Student: What surface does this nanobody cover on its target, a DUF5069 domain-containing protein from Verrucomicrobiota?

The target sequence is MIPCNVAGPLGVLHLPRLWLKVSLESVGKLAAGYPGIGKGFDQIVIDALGLNADAIRAFVKEKHPTYAEFETWVQAQPGVKLDRANIYKLNSIVLGYHHSDEVRKNILAAAGYPDTGTVTGAAVELNALDDWASFHAAVLK

The starting binder is QVQLVESGGGLVQAGGSLRLSCAASGSTSIFEYEGWYRQAPGKQRELVAAIIVGVILKYADSVKGRFTLSRDNAKNTVYLQMNSLKPEDTAVYYCNVENDKEYWGQGTQVTVSS

Predicted complex (target, then binder):
């Protein structure tokens, strides 16, 4: 899985993960209950860039684009908002989301990661650790 | 896996108040989206209120100023305070949360009598 705090050449955090999830949805590879476009960071990125979720699904389903083709398509969308100030603001939202200390402790415990007081509540890091632990439990264990 | 328990529904007279609770339990509960939806008989399920990535609050126009969404991080619980209730607020109210996976509660009935 691509984490939320990864950007492609366009510099938009989360955009690669959005592309991956919609691509998996388009080929029937998402598990039940996993939407290709969720209501959290997926929709925040779509709204901030002035994109349309249905158009993204349609394009990805029709063309099965590479990530590079996807970024090219994004840049061509009417009204897309790719100015540096907007991208900085969007990236700040992605990086700045923190889980509660209780959620942080629960994720560390479930992943078997020692809680020595140095691990932050940053959601992008905690969500990635949780994803990797879930992958190990589901695939390698 | 995540389990959601809604509570606080019931019968109330118009103008009254109710507070709905949605407690999340199970393994790790990491949510980018936490919200309430409602479905009246013969109607489609509609968004009532949501907290997105802990900072973005959304409310349906029909409930703005009357309903307040809040969160207690220590209890991992989301609350919907419903004031100045109207008969048209009568519905089954559903808690909805999402990380990469979407979860729904079983629903709690709210009935507002005139």
């Amino acid at each position: 899985m691509i984490p939320c705090n990864v950007a492609g050449p366009l510099g938009v955090l989360h955009l690669p993960r959005l592309w991956l999830k919609v691509s998996l949805e388009s080929v029937g590879k998402l598990a039940a209950g996993y939407p290709g476009i969720g209501k959290g960071f997926d929709q925040i990125v779509i709204d901030a860039l002035g994109l349309n979720a249905d158009a993204i699904r349609a394009f990805v389903k029709e063309k099965h684009p590479t990530y590079a083709e996807f970024e090219t398509w994004v840049q061509a969308q009417p009204g897309v908002k790719l100015d540096r100030a907007n991208i900085y603001k969007l990236n700040s939202i992605v990086l700045g989301y923190h889980h509660s200390d209780e959620v942080r402790k629960n994720i560390l415990a479930a992943a078997g990661y020692p809680d020595t007081g140095t691990v932050t509540g940053a959601a992008v890091e905690l969500n990635a650790l949780d994803d990797w632990a879930s992958f190990h439990a589901a695939v390698l264990k | 896996q995540v389990q959601l328990v809604e509570s606080g529904g019931g019968l109330v007279q118009a103008g009254g108040s109710l507070r709905l609770s949605c407690a999340a339990s199970g393994s790790t509960s990491i949510f980018e989206y936490e919200g309430w939806y409602r479905q009246a008989p013969g109607k489609q399920r509609e968004l009532v209120a949501a907290i997105i990535v802990g900072v973005i609050l959304k409310y349906a126009d029909s409930v703005k100023g009357r309903f307040t969404l809040s969160r207690d991080n220590a209890k991992n619980t989301v609350y919907l305070q419903m004031n100045s209730l109207k008969p048209e607020d009568t519905a089954v109210y559903y808690c909805n949360v999402e990380n990469d996976k979407e979860y729904w509660g079983q629903g709690t009935q709210v009935t507002v009598s005139s």

Tutor: It covers a patch of helices and loops. The target's Phe41 and Ile44 offer a hydrophobic helical surface, its loops present Gly33, Tyr34, Lys39, Tyr97 and His99, and its Arg17 and Lys21 add positive charge. Numbering runs sequentially along each chain, without an antibody scheme. All structures and outcomes here are model predictions, plausible but untested.

Student: Would you expect changing the binder's isoleucine 30 to methionine and valine 53 to isoleucine to loosen its hold?

Tutor: No, the predicted hold tightens, and both changes carry forward. In CDR1, Met30 still lies against the target's His99 but trades Ile107 and Asn127 for Val103. In CDR2, Ile53 keeps valine's partners, Phe41, Ile44 and Tyr97. Its extra carbon may fill that hydrophobic patch better, though either change could be responsible.

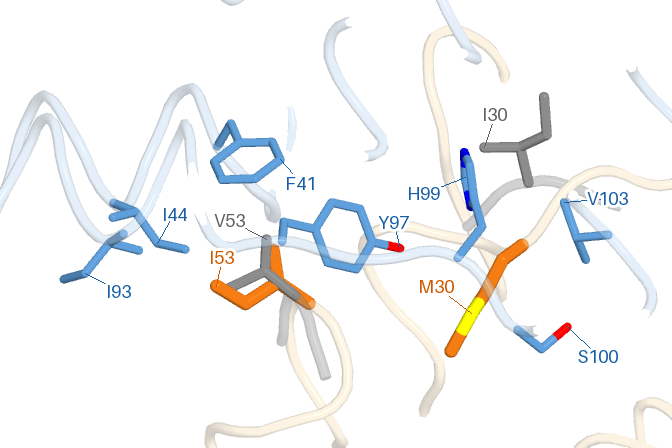
Isoleucine 30 to methionine and valine 53 to isoleucine near the target's Phe41, Ile44, Tyr97, His99 and Val103, with old side chains gray, new ones orange and target residues blue. Here and below, any dashes link polar atoms that lie close in one sampled model; only those that persist from model to model count as bonds in the text.

Student: Weaker or stronger: the binder with isoleucine 56 to methionine and aspartate 100 to glutamate?

Tutor: Much weaker, the model predicts, so we keep the best design so far. There, Ile56 in CDR2 rests on the target's Ile44, while Asp100 in CDR3 forms salt bridges with Arg17 and Lys21 and leans on Tyr34. Glutamate preserves the charge but may reach too far. The mutant cannot be placed reliably, so its contacts are unknown.

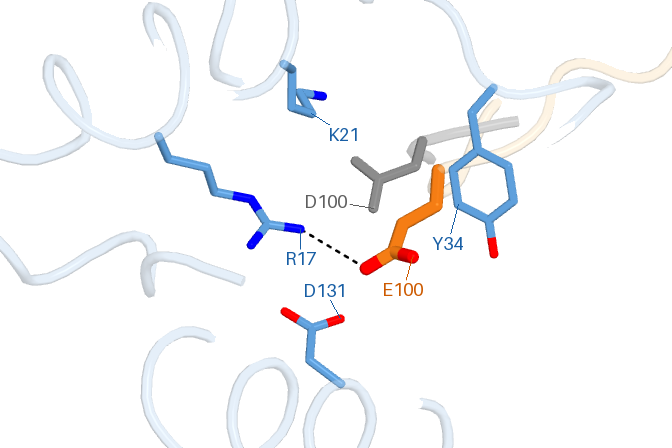
Aspartate 100 to glutamate beside the target's Arg17, Lys21, Tyr34 and Asp131.

Student: Can isoleucine 52 to methionine with lysine 101 to arginine be regarded as beneficial?

Tutor: No, the pair is predicted to be highly detrimental and is dropped. The binder's Ile52 sits against the target's Ile44, and its Lys101 against Gly33 and Tyr34. Flexible methionine or arginine's broader tip might fit poorly, but no dependable arrangement emerges to show which.

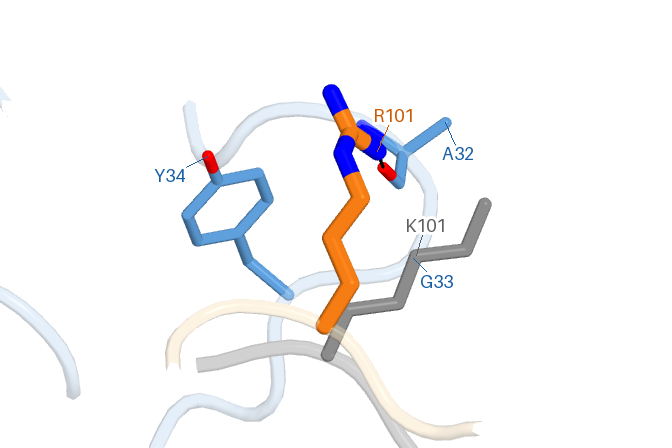
Lysine 101 to arginine near the target's Ala32, Gly33 and Tyr34.

Student: Does the mutant with glycine 54 to glutamate, asparagine 96 to alanine and glutamate 98 to threonine gain or lose affinity?

Tutor: It loses a great deal of predicted affinity and is set aside. The binder's Gly54 only grazes the target's Tyr97, but Asn96 hydrogen-bonds to Lys39, and Glu98 bonds to that lysine's backbone while lying along it and Gly38. Alanine's side chain cannot hydrogen-bond, and threonine is shorter than glutamate. Lost grip on this loop is plausible, although the mutant's position is uncertain.

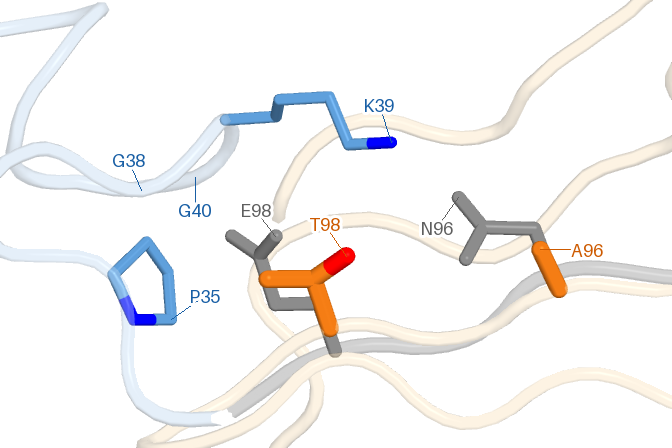
Glutamate 98 to threonine and asparagine 96 to alanine, laid onto the earlier pose beside the target's Gly38, Lys39 and Gly40.

Student: Do isoleucine 56 to valine, glutamate 98 to proline and aspartate 100 to phenylalanine strengthen the hold?

Tutor: No, modelled binding gets far weaker, and none is kept. Valine offers less surface to the target's Ile44, proline's side chain cannot bond to the Lys39 backbone, and phenylalanine cannot form salt bridges with Arg17 or Lys21. These are chemical inferences, since the model settles on no clear complex.

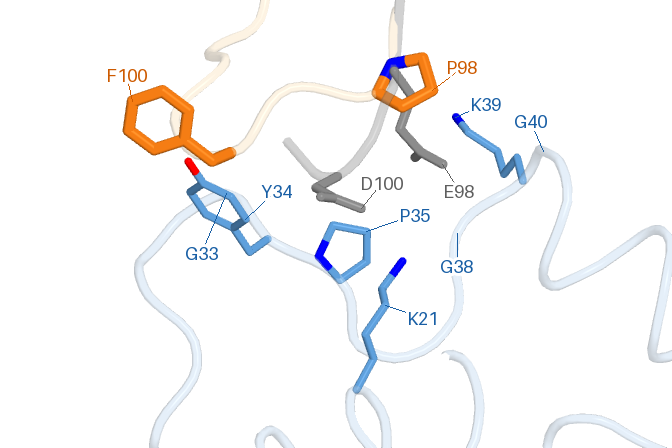
Aspartate 100 to phenylalanine and glutamate 98 to proline, laid onto the earlier pose near the target's Lys21, Tyr34 and Lys39.

Student: Is binding diminished with phenylalanine 31 to serine, aspartate 100 to asparagine and glutamate 102 to tryptophan?

Tutor: Yes, greatly diminished in the prediction, so this mutant is discarded. Ser31 makes a backbone hydrogen bond to the target's Tyr97, which phenylalanine only brushes. Asn100 swaps the salt bridges for hydrogen bonds to Arg17, Asn127, Asp130 and Asp131. Trp102 keeps the backbone bond to Gly33 and lies against Pro35 and Lys39, but loses the salt bridge to that lysine.

Other bonds form, while the binder's Met30 leaves His99 and Val103, and its Glu32 loses a bond to the Phe41 backbone. The new contacts apparently cannot make up for the lost charge pairs and rearranged CDR1.

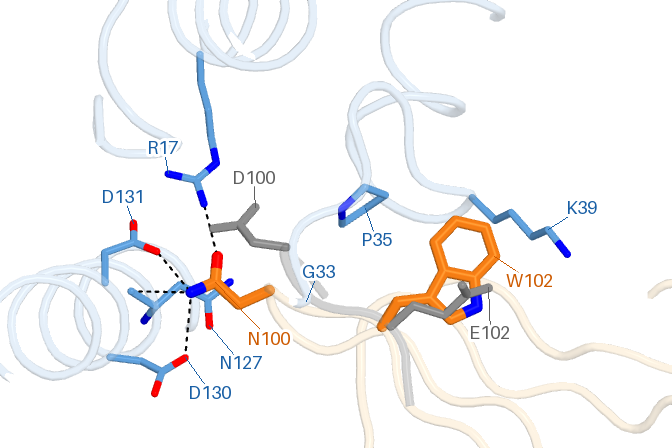
Aspartate 100 to asparagine and glutamate 102 to tryptophan near the target's Arg17, Lys39, Asp130 and Asp131, with the old binder laid onto the new pose.

Student: Would you expect methionine 30 to asparagine, valine 55 to glycine and isoleucine 56 to methionine to loosen the hold?

Tutor: Yes, the computed hold loosens sharply, and we keep none of them. The binder's Met30 contacts the target's His99 and Val103, and its Ile56 contacts Ile44. Val55 has no lasting partner, though glycine could make CDR2 floppier. With no trustworthy structure for the mutant, the cause stays open.

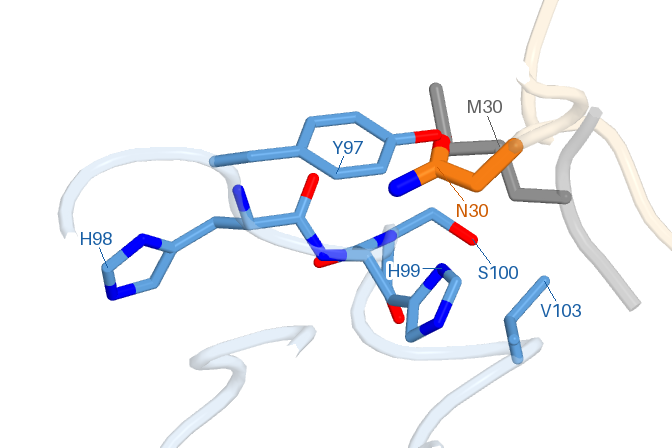
Methionine 30 to asparagine, laid onto the earlier pose near the target's Tyr97, His99 and Val103.

Student: Weaker or stronger: threonine 28 to phenylalanine, tyrosine 33 to phenylalanine and valine 55 to arginine?

Tutor: Stronger, by prediction, and this becomes the best design so far. The binder's Phe33 lies against the target's Lys39 as tyrosine does, so that contact needs no hydroxyl. Positions 28 and 55 previously have no consistent partner; now Phe28 skims Ile107 and Asp130, and Arg55 skims Ile93. Such faint contacts do not really explain the gain.

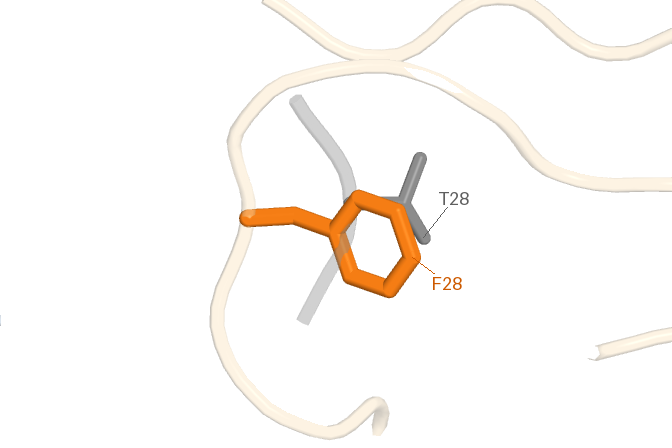
Threonine 28 to phenylalanine, with no target residue close enough to be drawn.

Student: Can methionine 30 to arginine, arginine 55 to glycine and aspartate 100 to glutamate be regarded as beneficial?

Tutor: No, they are predicted to be very detrimental and are left behind. The changes put a charge where Met30 meets the target's His99, remove the side chain grazing Ile93, and lengthen the acid paired with Arg17 and Lys21. The new contacts cannot be resolved. Glutamate at 100 again accompanies a large loss, but again with other changes.

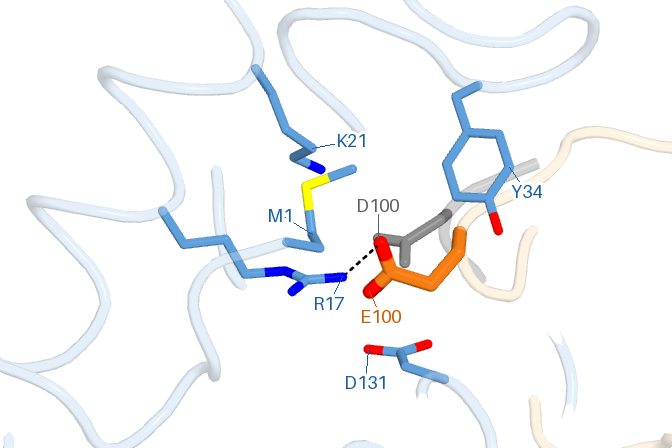
Aspartate 100 to glutamate among the target's Arg17, Lys21, Tyr34 and Asp131.

Student: Is affinity gained or lost with methionine 30 to serine, isoleucine 56 to phenylalanine and lysine 58 to arginine?

Tutor: Predicted affinity is gained, and all three join the best design so far. The binder's Ser30 stays against the target's His99 and adds a hydrogen bond to it. Ile56 by now hardly reaches Ile44, whereas the larger Phe56 ring rests on both Ile44 and Ile93. Neither residue at 58 makes a sustained contact. The bond and the wider hydrophobic cover are likely contributors, though they cannot be separated.

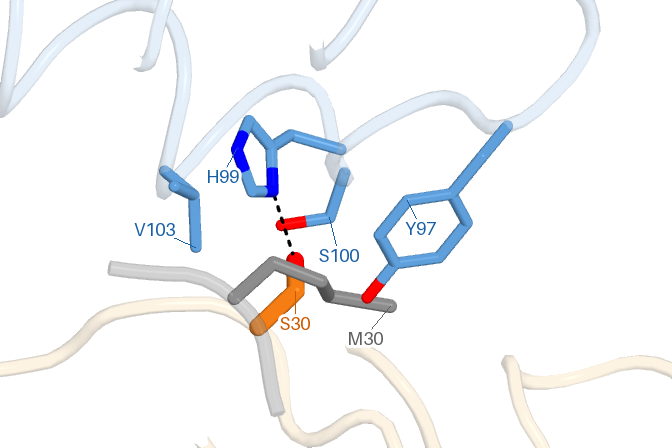
Methionine 30 to serine near the target's Tyr97, His99, Ser100 and Val103.

Student: Do glutamate 98 to asparagine and lysine 101 to glycine strengthen the hold?

Tutor: No, expected binding falls steeply, so both original residues stay. The binder's Glu98 touches the target's Gly38 and bonds to the Lys39 backbone, which shorter asparagine may not reach. Glycine removes the side chain lying on Gly33 and Tyr34. The model cannot dock this mutant convincingly, so both explanations are tentative.

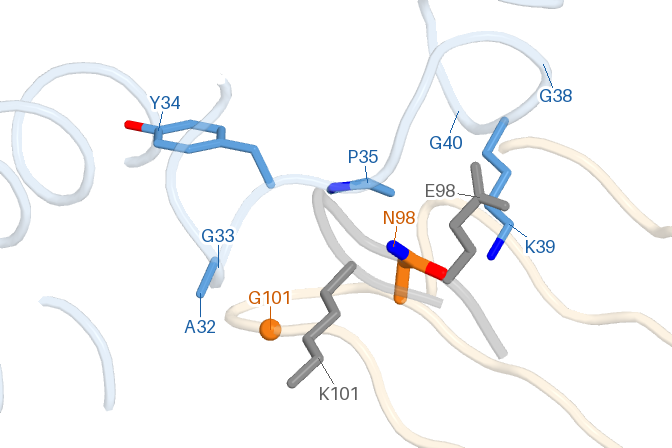
Glutamate 98 to asparagine and lysine 101 to glycine along the target's Gly33, Tyr34, Gly38 and Lys39.

Student: Is binding diminished with glutamate 32 to phenylalanine, asparagine 96 to lysine and aspartate 100 to tyrosine?

Tutor: Yes, predicted binding is severely diminished, and nothing carries forward. Phenylalanine cannot reproduce Glu32's hydrogen bond to the target's Phe41 backbone. Lysine at 96 would bring a like charge toward Lys39, and tyrosine forfeits the salt bridge to Arg17. Any could matter, and no reliable complex distinguishes them.

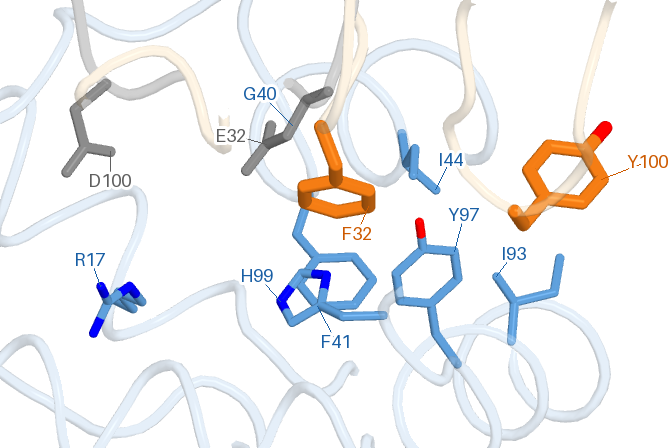
Glutamate 32 to phenylalanine and aspartate 100 to tyrosine near the target's Arg17, Gly40 and Phe41.

Student: Would you expect isoleucine 53 to phenylalanine and asparagine 96 to glutamate to loosen the hold?

Tutor: Yes, drastically in the model, so neither is retained. The binder's Ile53 nestles against the target's Phe41, Ile44 and Tyr97, where a ring may be too bulky. Glutamate could in principle pair with Lys39, but is longer than the Asn96 already bonded there. Where this mutant would sit remains unclear.

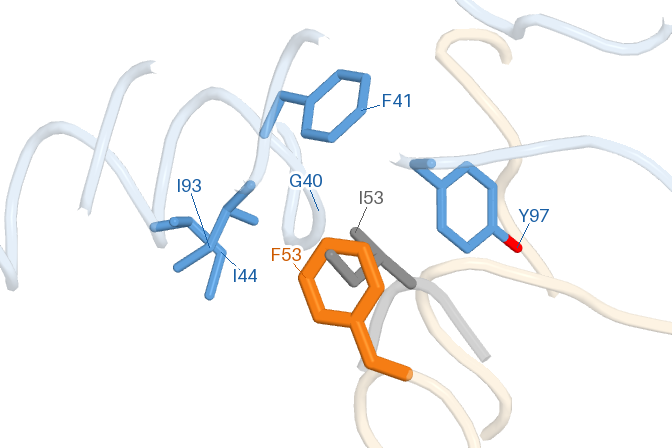
Isoleucine 53 to phenylalanine beside the target's Phe41, Ile44, Ile93 and Tyr97.

Student: Weaker or stronger: serine 29 to lysine, serine 30 to alanine and phenylalanine 31 to leucine?

Tutor: Weaker, as predicted, so the best design so far stands. Where Ser29 brushes the target's Val103, Lys29 forms salt bridges with Asp130 and Asp131. Leu31 turns a light touch on Tyr97 into a backbone hydrogen bond. Ala30 lies against Tyr97 and His99, bonding to the latter through backbone. Losing serine's hydroxyl may cost something, but these seemingly favorable contacts do not explain the decline.

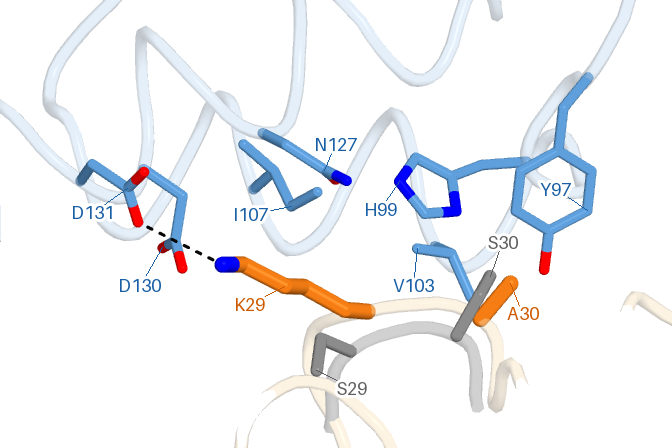
Serine 30 to alanine and serine 29 to lysine near the target's Tyr97, His99, Asp130 and Asp131.

Student: Can serine 30 to isoleucine, arginine 55 to lysine and phenylalanine 56 to leucine be regarded as beneficial?

Tutor: No, the computed effect is strongly detrimental, and they are dropped. The binder's Ile30 still meets the target's His99, but without the hydrogen bond. Lys55 loses arginine's faint touch on Ile93, and Leu56 gives up Ile93 and scarcely reaches Ile44. This supports a role for Ser30 and Phe56 without isolating either.

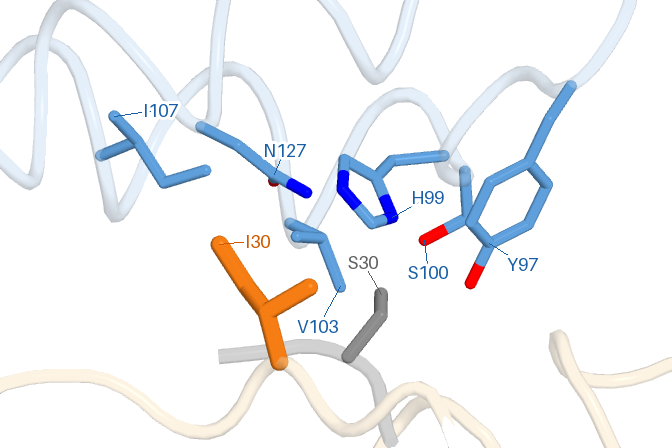
Serine 30 to isoleucine near the target's Tyr97, His99, Val103 and Ile107.

Student: Which design is best overall?

Tutor: The one combining Phe28, Ser30, Phe33, Ile53, Arg55, Phe56 and Arg58. It is predicted to bind far better than the start, with a confidently modelled interface.

Its sequence is QVQLVESGGGLVQAGGSLRLSCAASGSFSSFEFEGWYRQAPGKQRELVAAIIIGRFLRYADSVKGRFTLSRDNAKNTVYLQMNSLKPEDTAVYYCNVENDKEYWGQGTQVTVSS

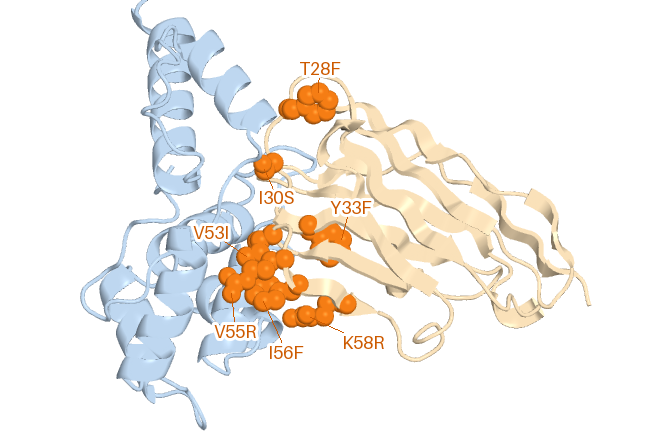
The whole final complex, with the target pale blue, the binder pale orange and side chains that differ from the start as orange spheres.

Student: What does this target want from a binder?

Tutor: The predictions favor hydrophobic CDR2 side chains over the target's Phe41, Ile44, Ile93 and Tyr97: isoleucines at 52 and 53, and an aromatic ring at 56. In CDR1, they favor a small hydrogen-bonding residue at 30 for His99, and Glu32 for the Phe41 backbone.

The target's Lys39 is a hub, met by the binder's Phe33 ring, hydrogen bonds from framework Tyr37 and from Asn96 and Glu98, and a salt bridge from Glu102. The binder's Asp100 supplies a short acid for Arg17, while its Lys101 lies along Gly33 and Tyr34.

The predictions argue against disturbing those CDR3 residues, even conservatively, or trading their charge pairs for contacts elsewhere. Every mutant that alters CDR3 fares far worse, although each carries several changes, so no single position is shown to be indispensable.